Editing an antibody Fv against a plasmid stabilisation system protein

The target is a plasmid stabilisation system protein from Methylomusa anaerophila, or possibly one domain of it. Its binding site is a largely helical surface that mixes hydrophobic, polar and charged side chains.

Target sequence: MVRYKLLIRKGALRQLESIVDYIAQDRPQVAQLQADKILDTIQLLDEFPFMGPITRDPKLAKKNYRVLPVEEYLVLYLINEDEDTVIVERILSAKQYSYYL

The binder is an antibody Fv, made of the variable domains of a heavy chain (HC) and a light chain (LC).

Starting sequences: VH: EVQLQESGPSLVKPSQTLSLTCSVTGDSIIGVYWSWIRKFPGNKLEYMGYIFSSRNIHYHPSLKSRISITRDTSKNQHYLQLSSVTTEDTATYYCANSSYGYWGEGTLVTVSA VL: DIVLTQSPATLSVTPGDSVSLSCRASQSVDIFLHWYQQKSHESPRLLIKYATTLQSGIPSRFSGSGSGTDFTLSINSVETEDFGMYFCQQSNNNVWTFGGGTKLEIK

Predicted starting complex, target first:
Amino acid sequence: MVRYKLLIRKGALRQLESIVDYIAQDRPQVAQLQADKILDTIQLLDEFPFMGPITRDPKLAKKNYRVLPVEEYLVLYLINEDEDTVIVERILSAKQYSYYL
Amino acid sequence: EVQLQESGPSLVKPSQTLSLTCSVTGDSIIGVYWSWIRKFPGNKLEYMGYIFSSRNIHYHPSLKSRISITRDTSKNQHYLQLSSVTTEDTATYYCANSSYGYWGEGTLVTVSA
Amino acid sequence: DIVLTQSPATLSVTPGDSVSLSCRASQSVDIFLHWYQQKSHESPRLLIKYATTLQSGIPSRFSGSGSGTDFTLSINSVETEDFGMYFCQQSNNNVWTFGGGTKLEIK
Repeated sequence: MVRYKLLIRKGALRQLESIVDYIAQDRPQVAQLQADKILDTIQLLDEFPFMGPITRDPKLAKKNYRVLPVEEYLVLYLINEDEDTVIVERILSAKQYSYYL
Repeated sequence: EVQLQESGPSLVKPSQTLSLTCSVTGDSIIGVYWSWIRKFPGNKLEYMGYIFSSRNIHYHPSLKSRISITRDTSKNQHYLQLSSVTTEDTATYYCANSSYGYWGEGTLVTVSA
Repeated sequence: DIVLTQSPATLSVTPGDSVSLSCRASQSVDIFLHWYQQKSHESPRLLIKYATTLQSGIPSRFSGSGSGTDFTLSINSVETEDFGMYFCQQSNNNVWTFGGGTKLEIK
């Protein structure tokens, strides 16, 4: 019923840019597809804000950070229920940050 | 909720440089591929180029010597410069977010003496 | 450039008809083919991306199929608001291109 507003932090956007720039060096069409998959999954959070489980990192878990894997990447986000807003904080390599899962 | 608006001159003389600005507004700037497209008389669309980052900018080969696409992320603006225009550059110019297919309203630019 | 050839150039139909619009690429574009609709005096809007993915807010009567060189946009039971221009666009390399368009018009 409730549609959440989606906010993506500038830092998360820069992380997405770095991922896409790296892929685009060799495979520009795949870079766009990867960006779109990440963004499409983030878009689902407007209807399903709780779909990502609470992160396994204890410090972030205490602050209710949630993690949502997208293939070899993950999206770290918060929910502000008072403002009906999802805040994407980071977009990271799942391999490097697997311990958040 | 993302909105795009093109701005710039509607009339440009041959041999001058066409400069357009795309202003992006909305609650959140979602999408990272930003494009310039033009529609010629007769409904032909041409993808002029796109920018993702300073290292990921690509232009249509026919325009490569005359085109520059840049951005200012602090202002949420993207810019098109097309130098040495001729009457064949008369078209409606659009900026677009390629990830979600959001296009601006378009601006008609006429190149005429 | 990868050339996209759309056919037919014009398709005249009665509301309620089901239609298919063709886009053929001069070389494989894999799944990197997208469909746009543009009505008179409006900006184009994205209908389908990556050959088959229906965009949010687009009616389910639209669907896309194909891969490689042959792509189809299907409209099941055309409605009056569907008349206008339809373009395919490919992003399989750094030089993105559009097809010439198909005009969907009322018979």

Numbering is sequential along each chain, and residues without an HC or LC label belong to the target. All structures and effects on binding here are computed, not measured. Each variant is made from, and compared with, the best design so far, called the baseline.

The first variant has glycine in place of HC Asp27, leucine in place of HC Ser98 and glycine in place of LC Phe32. The aspartate and serine only graze Lys5 and Gln32, respectively, while the phenylalanine rests against Gln29 and Leu33. Were the binder to take on these edits, the predicted result would be a large loss of binding. No reliable pose emerges. Removing the ring is the likeliest cause, since glycine has no side chain to cover Leu33.

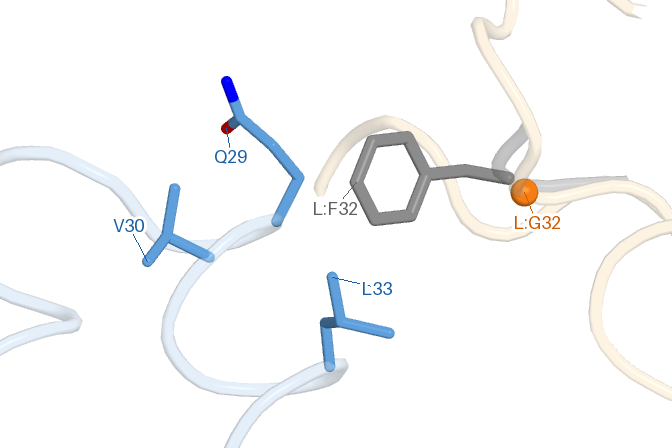
Glycine in place of LC Phe32 near Gln29, Val30 and Leu33, with the old side chain gray, the new residue orange and the target's residues blue. Only one of the repeated predictions is pictured each time, with dashes for its possible hydrogen bonds; a bond that most other predictions lack is treated as absent in the text.

The next variant has histidine in place of HC Tyr33, which lies against Val20 and Gln32, and lysine in place of LC Phe32, the ring on Gln29 and Leu33. Compared with the baseline, this pair is predicted to reduce affinity sharply. The binder's placement is again uncertain. Both replacements are more polar, and probably suit the valine and leucine poorly.

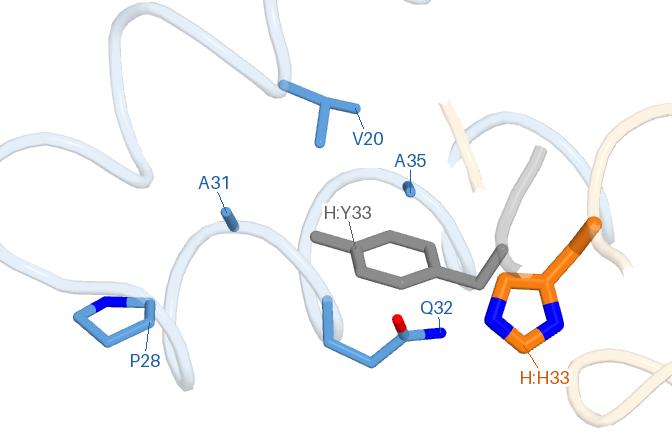
Histidine in place of HC Tyr33, with Val20, Pro28, Ala31, Gln32 and Ala35.

Now isoleucine goes in place of LC Val29, which has no stable target contact, and tyrosine in place of LC Phe32, beside Gln29 and Leu33. The pair is worth a look, because it improves predicted binding. Tyrosine keeps the same partners and isoleucine gains none, so the contacts do not explain the improvement. Both edits enter the baseline.

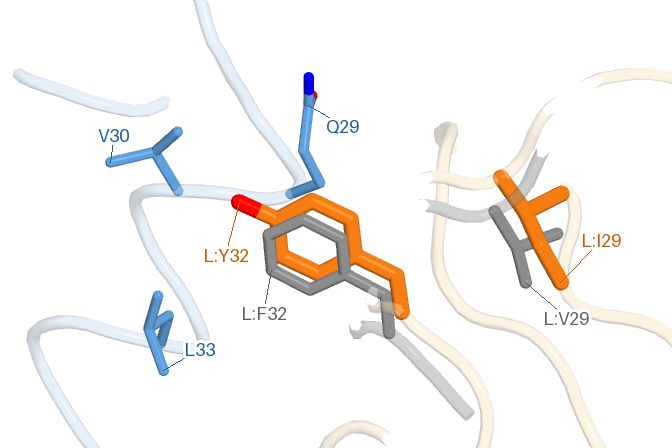
Tyrosine in place of LC Phe32 and isoleucine in place of LC Val29, with Gln29, Val30 and Leu33.

Another variant has asparagine in place of HC Val32, glutamine in place of HC Tyr33 and phenylalanine in place of LC Tyr32. The valine now makes no lasting contact, HC Tyr33 meets Val20 and Gln32 and hydrogen-bonds to the latter's backbone, and LC Tyr32 covers Gln29 and Leu33. This variant is modelled as a compromised binder. The phenylalanine keeps its contacts and the asparagine brushes Leu39. The glutamine bonds to Gln32 but leaves Val20, while LC Ser91 and LC Trp96 lose hold of Gln32. New polar contacts apparently fail to repay the lost aromatic packing.

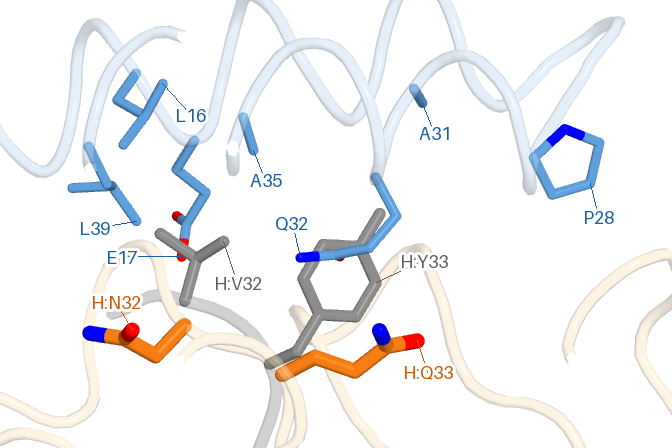
Glutamine in place of HC Tyr33 and asparagine in place of HC Val32, with Leu16, Glu17, Gln32, Ala35 and Leu39.

Consider glutamate in place of HC Arg55, phenylalanine in place of LC Tyr32 and glycine in place of LC Asn94. The arginine forms a salt bridge with Asp21, the tyrosine covers Gln29 and Leu33, and the asparagine sits against Pro28. With these edits, the expected result would be a loss of binding. Phenylalanine preserves the ring's contacts, but glycine gives up Pro28 and glutamate hardly reaches Asp21. Exchanging a salt bridge for like charges plausibly contributes.

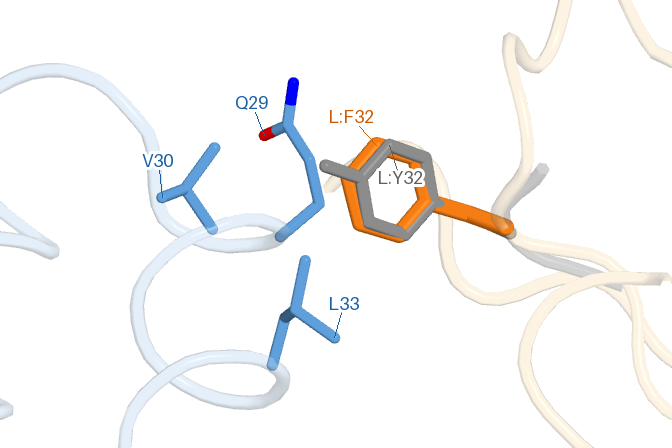
Phenylalanine in place of LC Tyr32, with Gln29, Val30 and Leu33.

Next, lysine goes in place of HC Ser99, which hydrogen-bonds to Asp36, and serine in place of LC Asn93, which has no regular partner. Relative to the baseline, these edits are predicted to reduce affinity. The lysine lies along Leu39 and forms a salt bridge with Asp40, but the serine's bond to Asp36 goes, as does the bond from LC Ser91 to Gln32. Those losses may outweigh the new ion pair.

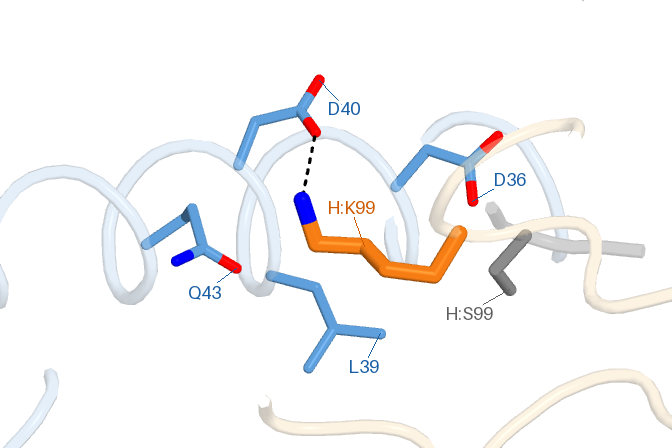
Lysine in place of HC Ser99, with Asp36, Leu39, Asp40 and Gln43.

The following variant repeats lysine in place of HC Ser99 and serine in place of LC Asn93, and adds aspartate in place of HC Ser98, which only skims Gln32. The combination merits a look, because it improves predicted binding. The lysine now lies along Asp36 as well as Leu39 and still pairs with Asp40, while the salt bridge from LC Lys49 moves from Asp40 to Asp36. LC Ser91 again loses its bond. The aspartate alone separates this variant from the previous one, so it makes the difference in this setting. It scarcely meets the target, and may instead help position the loop and the lysines. All three edits join the baseline.

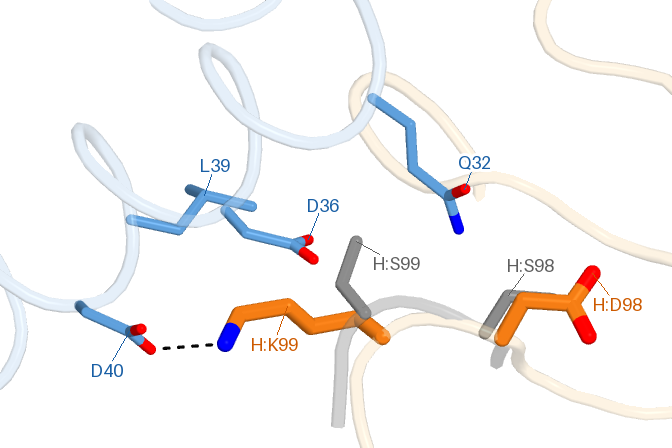
Lysine in place of HC Ser99 and aspartate in place of HC Ser98, with Gln32, Asp36, Leu39 and Asp40.

Now leucine goes in place of HC Ile30, which contacts Leu13, and phenylalanine in place of LC Tyr32, on Gln29 and Leu33. This variant is modelled as a severely compromised binder. The phenylalanine holds its partners, but the leucine finds none and the pose shifts. HC Tyr33 leaves Val20 and bonds to Asp36, and HC Phe52 loses Glu17 and Asp21. The loss probably reflects this wider displacement.

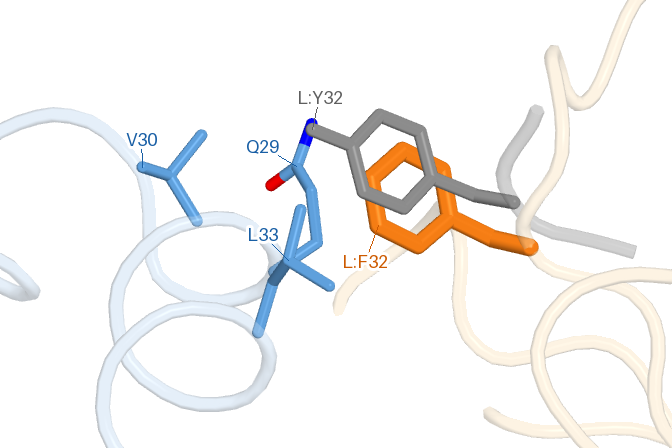
Phenylalanine in place of LC Tyr32, with Gln29, Val30 and Leu33.

Leucine in place of HC Ile30, the neighbour of Leu13, is next paired with valine in place of LC Ile29, which makes no sustained contact. Were the binder to adopt both, the predicted result would be a large loss of binding. Again the leucine has no stable partner and HC Tyr33 leaves Val20; HC Phe52 also loses Asp21, and LC Asn94 loses Pro28. Even conservative edits seem able to unsettle distant contacts.

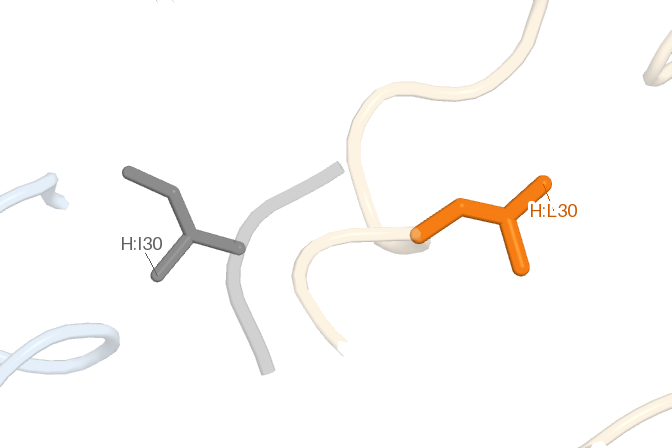
Leucine in place of HC Ile30, with the old binder laid onto the new pose and no target residue close enough to draw.

Another variant has lysine in place of HC Tyr33, the ring on Val20 and Gln32, and alanine in place of HC Ser53, which touches Glu17 and hydrogen-bonds to Asp21. Against the baseline, the pair is predicted to reduce affinity greatly. No dependable pose is found. Lysine lacks the ring's flat surface and alanine lacks the hydroxyl, and either could matter.

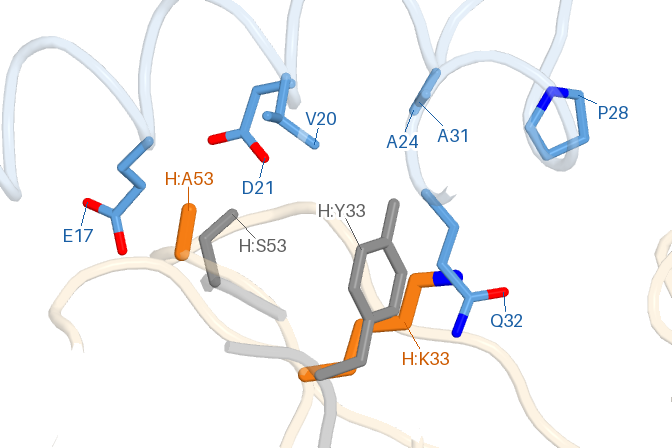
Lysine in place of HC Tyr33 and alanine in place of HC Ser53, laid onto the baseline's pose, with Glu17, Val20, Asp21 and Gln32.

Next come leucine in place of HC Ile30, against Leu13, and glutamate in place of HC Ser54, which has no consistent contact. This pairing is worth examining, because it improves predicted binding. Here the leucine nestles against Lys10 and Leu13. Hydrogen bonds form from the HC Gly31 backbone to Glu17, from HC Asn56 to Asp21 and from LC Ser91 to Gln32, although HC Phe52 loses Asp21 and HC Ser53 loses Glu17. The glutamate finds no partner. The leucine's fit evidently depends on context: both earlier variants carrying it lacked the glutamate and also undid an LC edit, so the cause is not isolated. Both edits pass into the baseline.

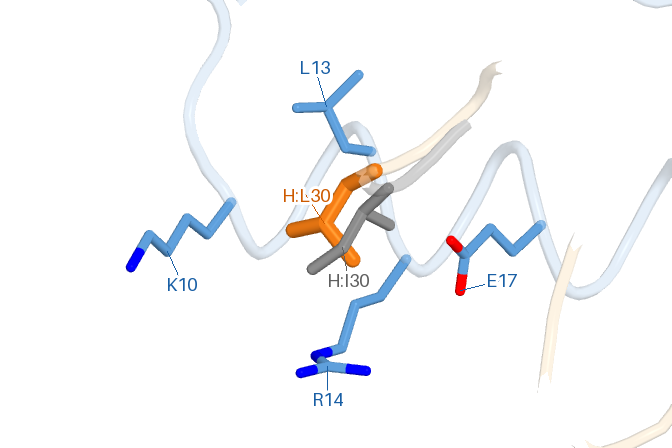
Leucine in place of HC Ile30, with Lys10, Leu13, Arg14 and Glu17.

The next variant has aspartate in place of HC Phe52, which lies over Glu17 and Val20, and proline in place of HC Arg55, the salt-bridge partner of Asp21. It is modelled as a badly compromised binder, with no trustworthy pose. The likely reason is that the edits remove a ring and a positive charge while bringing a negative charge toward two acidic residues.

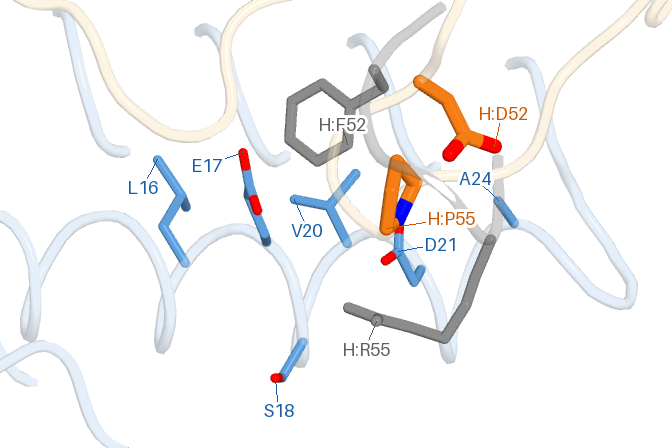
Aspartate in place of HC Phe52 and proline in place of HC Arg55, laid onto the baseline's pose, with Glu17, Val20 and Asp21.

Consider glutamine in place of HC Ser53, which bonds to Asp21, and leucine in place of HC Lys99, which spans Asp36 and Leu39 to pair with Asp40. With both, the expected result would be a large loss of binding. The pose shifts: glutamine bonds to Glu17 and rests on Asp21, while leucine settles against Gln32, Ala35 and Asp36. HC Tyr33 loses Val20, and HC Gly31 and HC Phe52 lose Glu17. The longer glutamine and the missing salt bridge may both encourage the move.

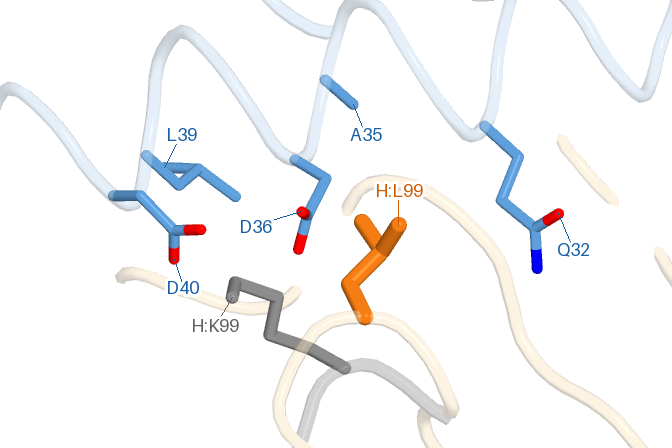
Leucine in place of HC Lys99, with Gln32, Ala35, Asp36, Leu39 and Asp40.

Now arginine goes in place of both HC Gly31, whose backbone bonds to Glu17, and HC Lys99, the partner of Asp36, Leu39 and Asp40. Compared with the baseline, these edits are predicted to reduce affinity steeply. HC Arg99 forms salt bridges with both aspartates and bonds to the Leu39 backbone, but HC Arg31 makes no stable contact. HC Leu30 loses Leu13, HC Asn56 loses Asp21, and LC Lys49 switches back to Asp40. The contacts suggest that the bulky replacement for glycine is the costlier edit, though neither is tested alone.

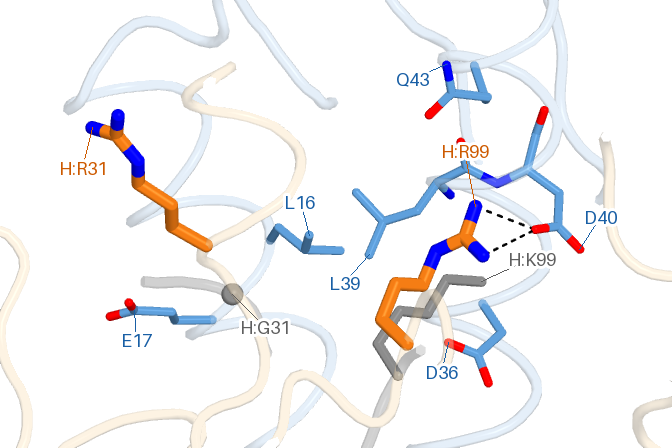
Arginine in place of HC Lys99 and HC Gly31, with Leu16, Glu17, Asp36, Leu39 and Asp40.

A further variant has phenylalanine in place of HC Tyr33, on Val20 and Gln32, and glutamine in place of LC Asn92, which just reaches Gln29. The pair deserves a look, because it impairs predicted binding. The ring keeps its partners, the glutamine lies against Gln29 and HC Phe52 regains Asp21, but the hydrogen bonds from HC Asn56 to Asp21 and LC Ser91 to Gln32 disappear. The added packing perhaps cannot replace them.

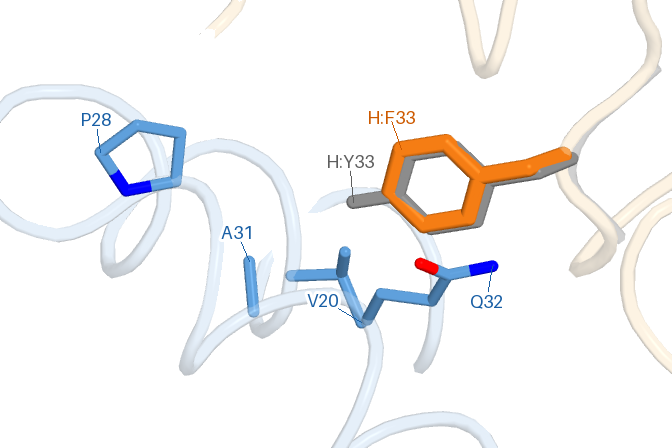
Phenylalanine in place of HC Tyr33, with Val20, Pro28, Ala31 and Gln32.

The best design is therefore the standing baseline, which carries HC Leu30, HC Glu54, HC Asp98, HC Lys99, LC Ile29, LC Tyr32 and LC Ser93. It is predicted to bind far better than the starting design, and its interface is modelled with confidence.

Final sequences: VH: EVQLQESGPSLVKPSQTLSLTCSVTGDSILGVYWSWIRKFPGNKLEYMGYIFSERNIHYHPSLKSRISITRDTSKNQHYLQLSSVTTEDTATYYCANDKYGYWGEGTLVTVSA VL: DIVLTQSPATLSVTPGDSVSLSCRASQSIDIYLHWYQQKSHESPRLLIKYATTLQSGIPSRFSGSGSGTDFTLSINSVETEDFGMYFCQQSNSNVWTFGGGTKLEIK

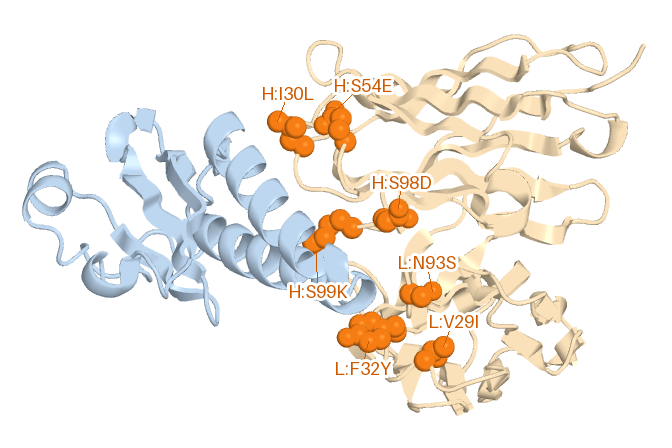
The whole final complex, with the target pale blue, the binder pale orange and the side chains that differ from the start as orange spheres.

The predictions favor aromatic rings across the middle of this site: HC Tyr33 on Val20 and Gln32, HC Phe52 on Glu17 and Val20, and LC Tyr32 with LC Tyr50 on Leu33. Around them, HC Leu30 supplies an aliphatic contact to Lys10 and Leu13, LC Asn94 meets Pro28, and LC Ser91 and LC Trp96 hold Gln32.

At the acidic residues, the predictions favor positive charges and hydrogen-bond donors. Glu17 takes HC Arg71 and the HC Gly31 backbone, and Asp21 takes HC Ser53, HC Arg55 and HC Asn56. Asp36 pairs with LC Lys49 and Asp40 with HC Lys99, a lysine that is favored only in company with HC Asp98.

The predictions disfavor variants that strip out the rings, put acidic side chains against Glu17 or Asp21, enlarge HC Gly31 or pull HC Tyr33 off Val20. Because the edits come in groups, these preferences are inferences, and each new contact is best weighed against those lost elsewhere.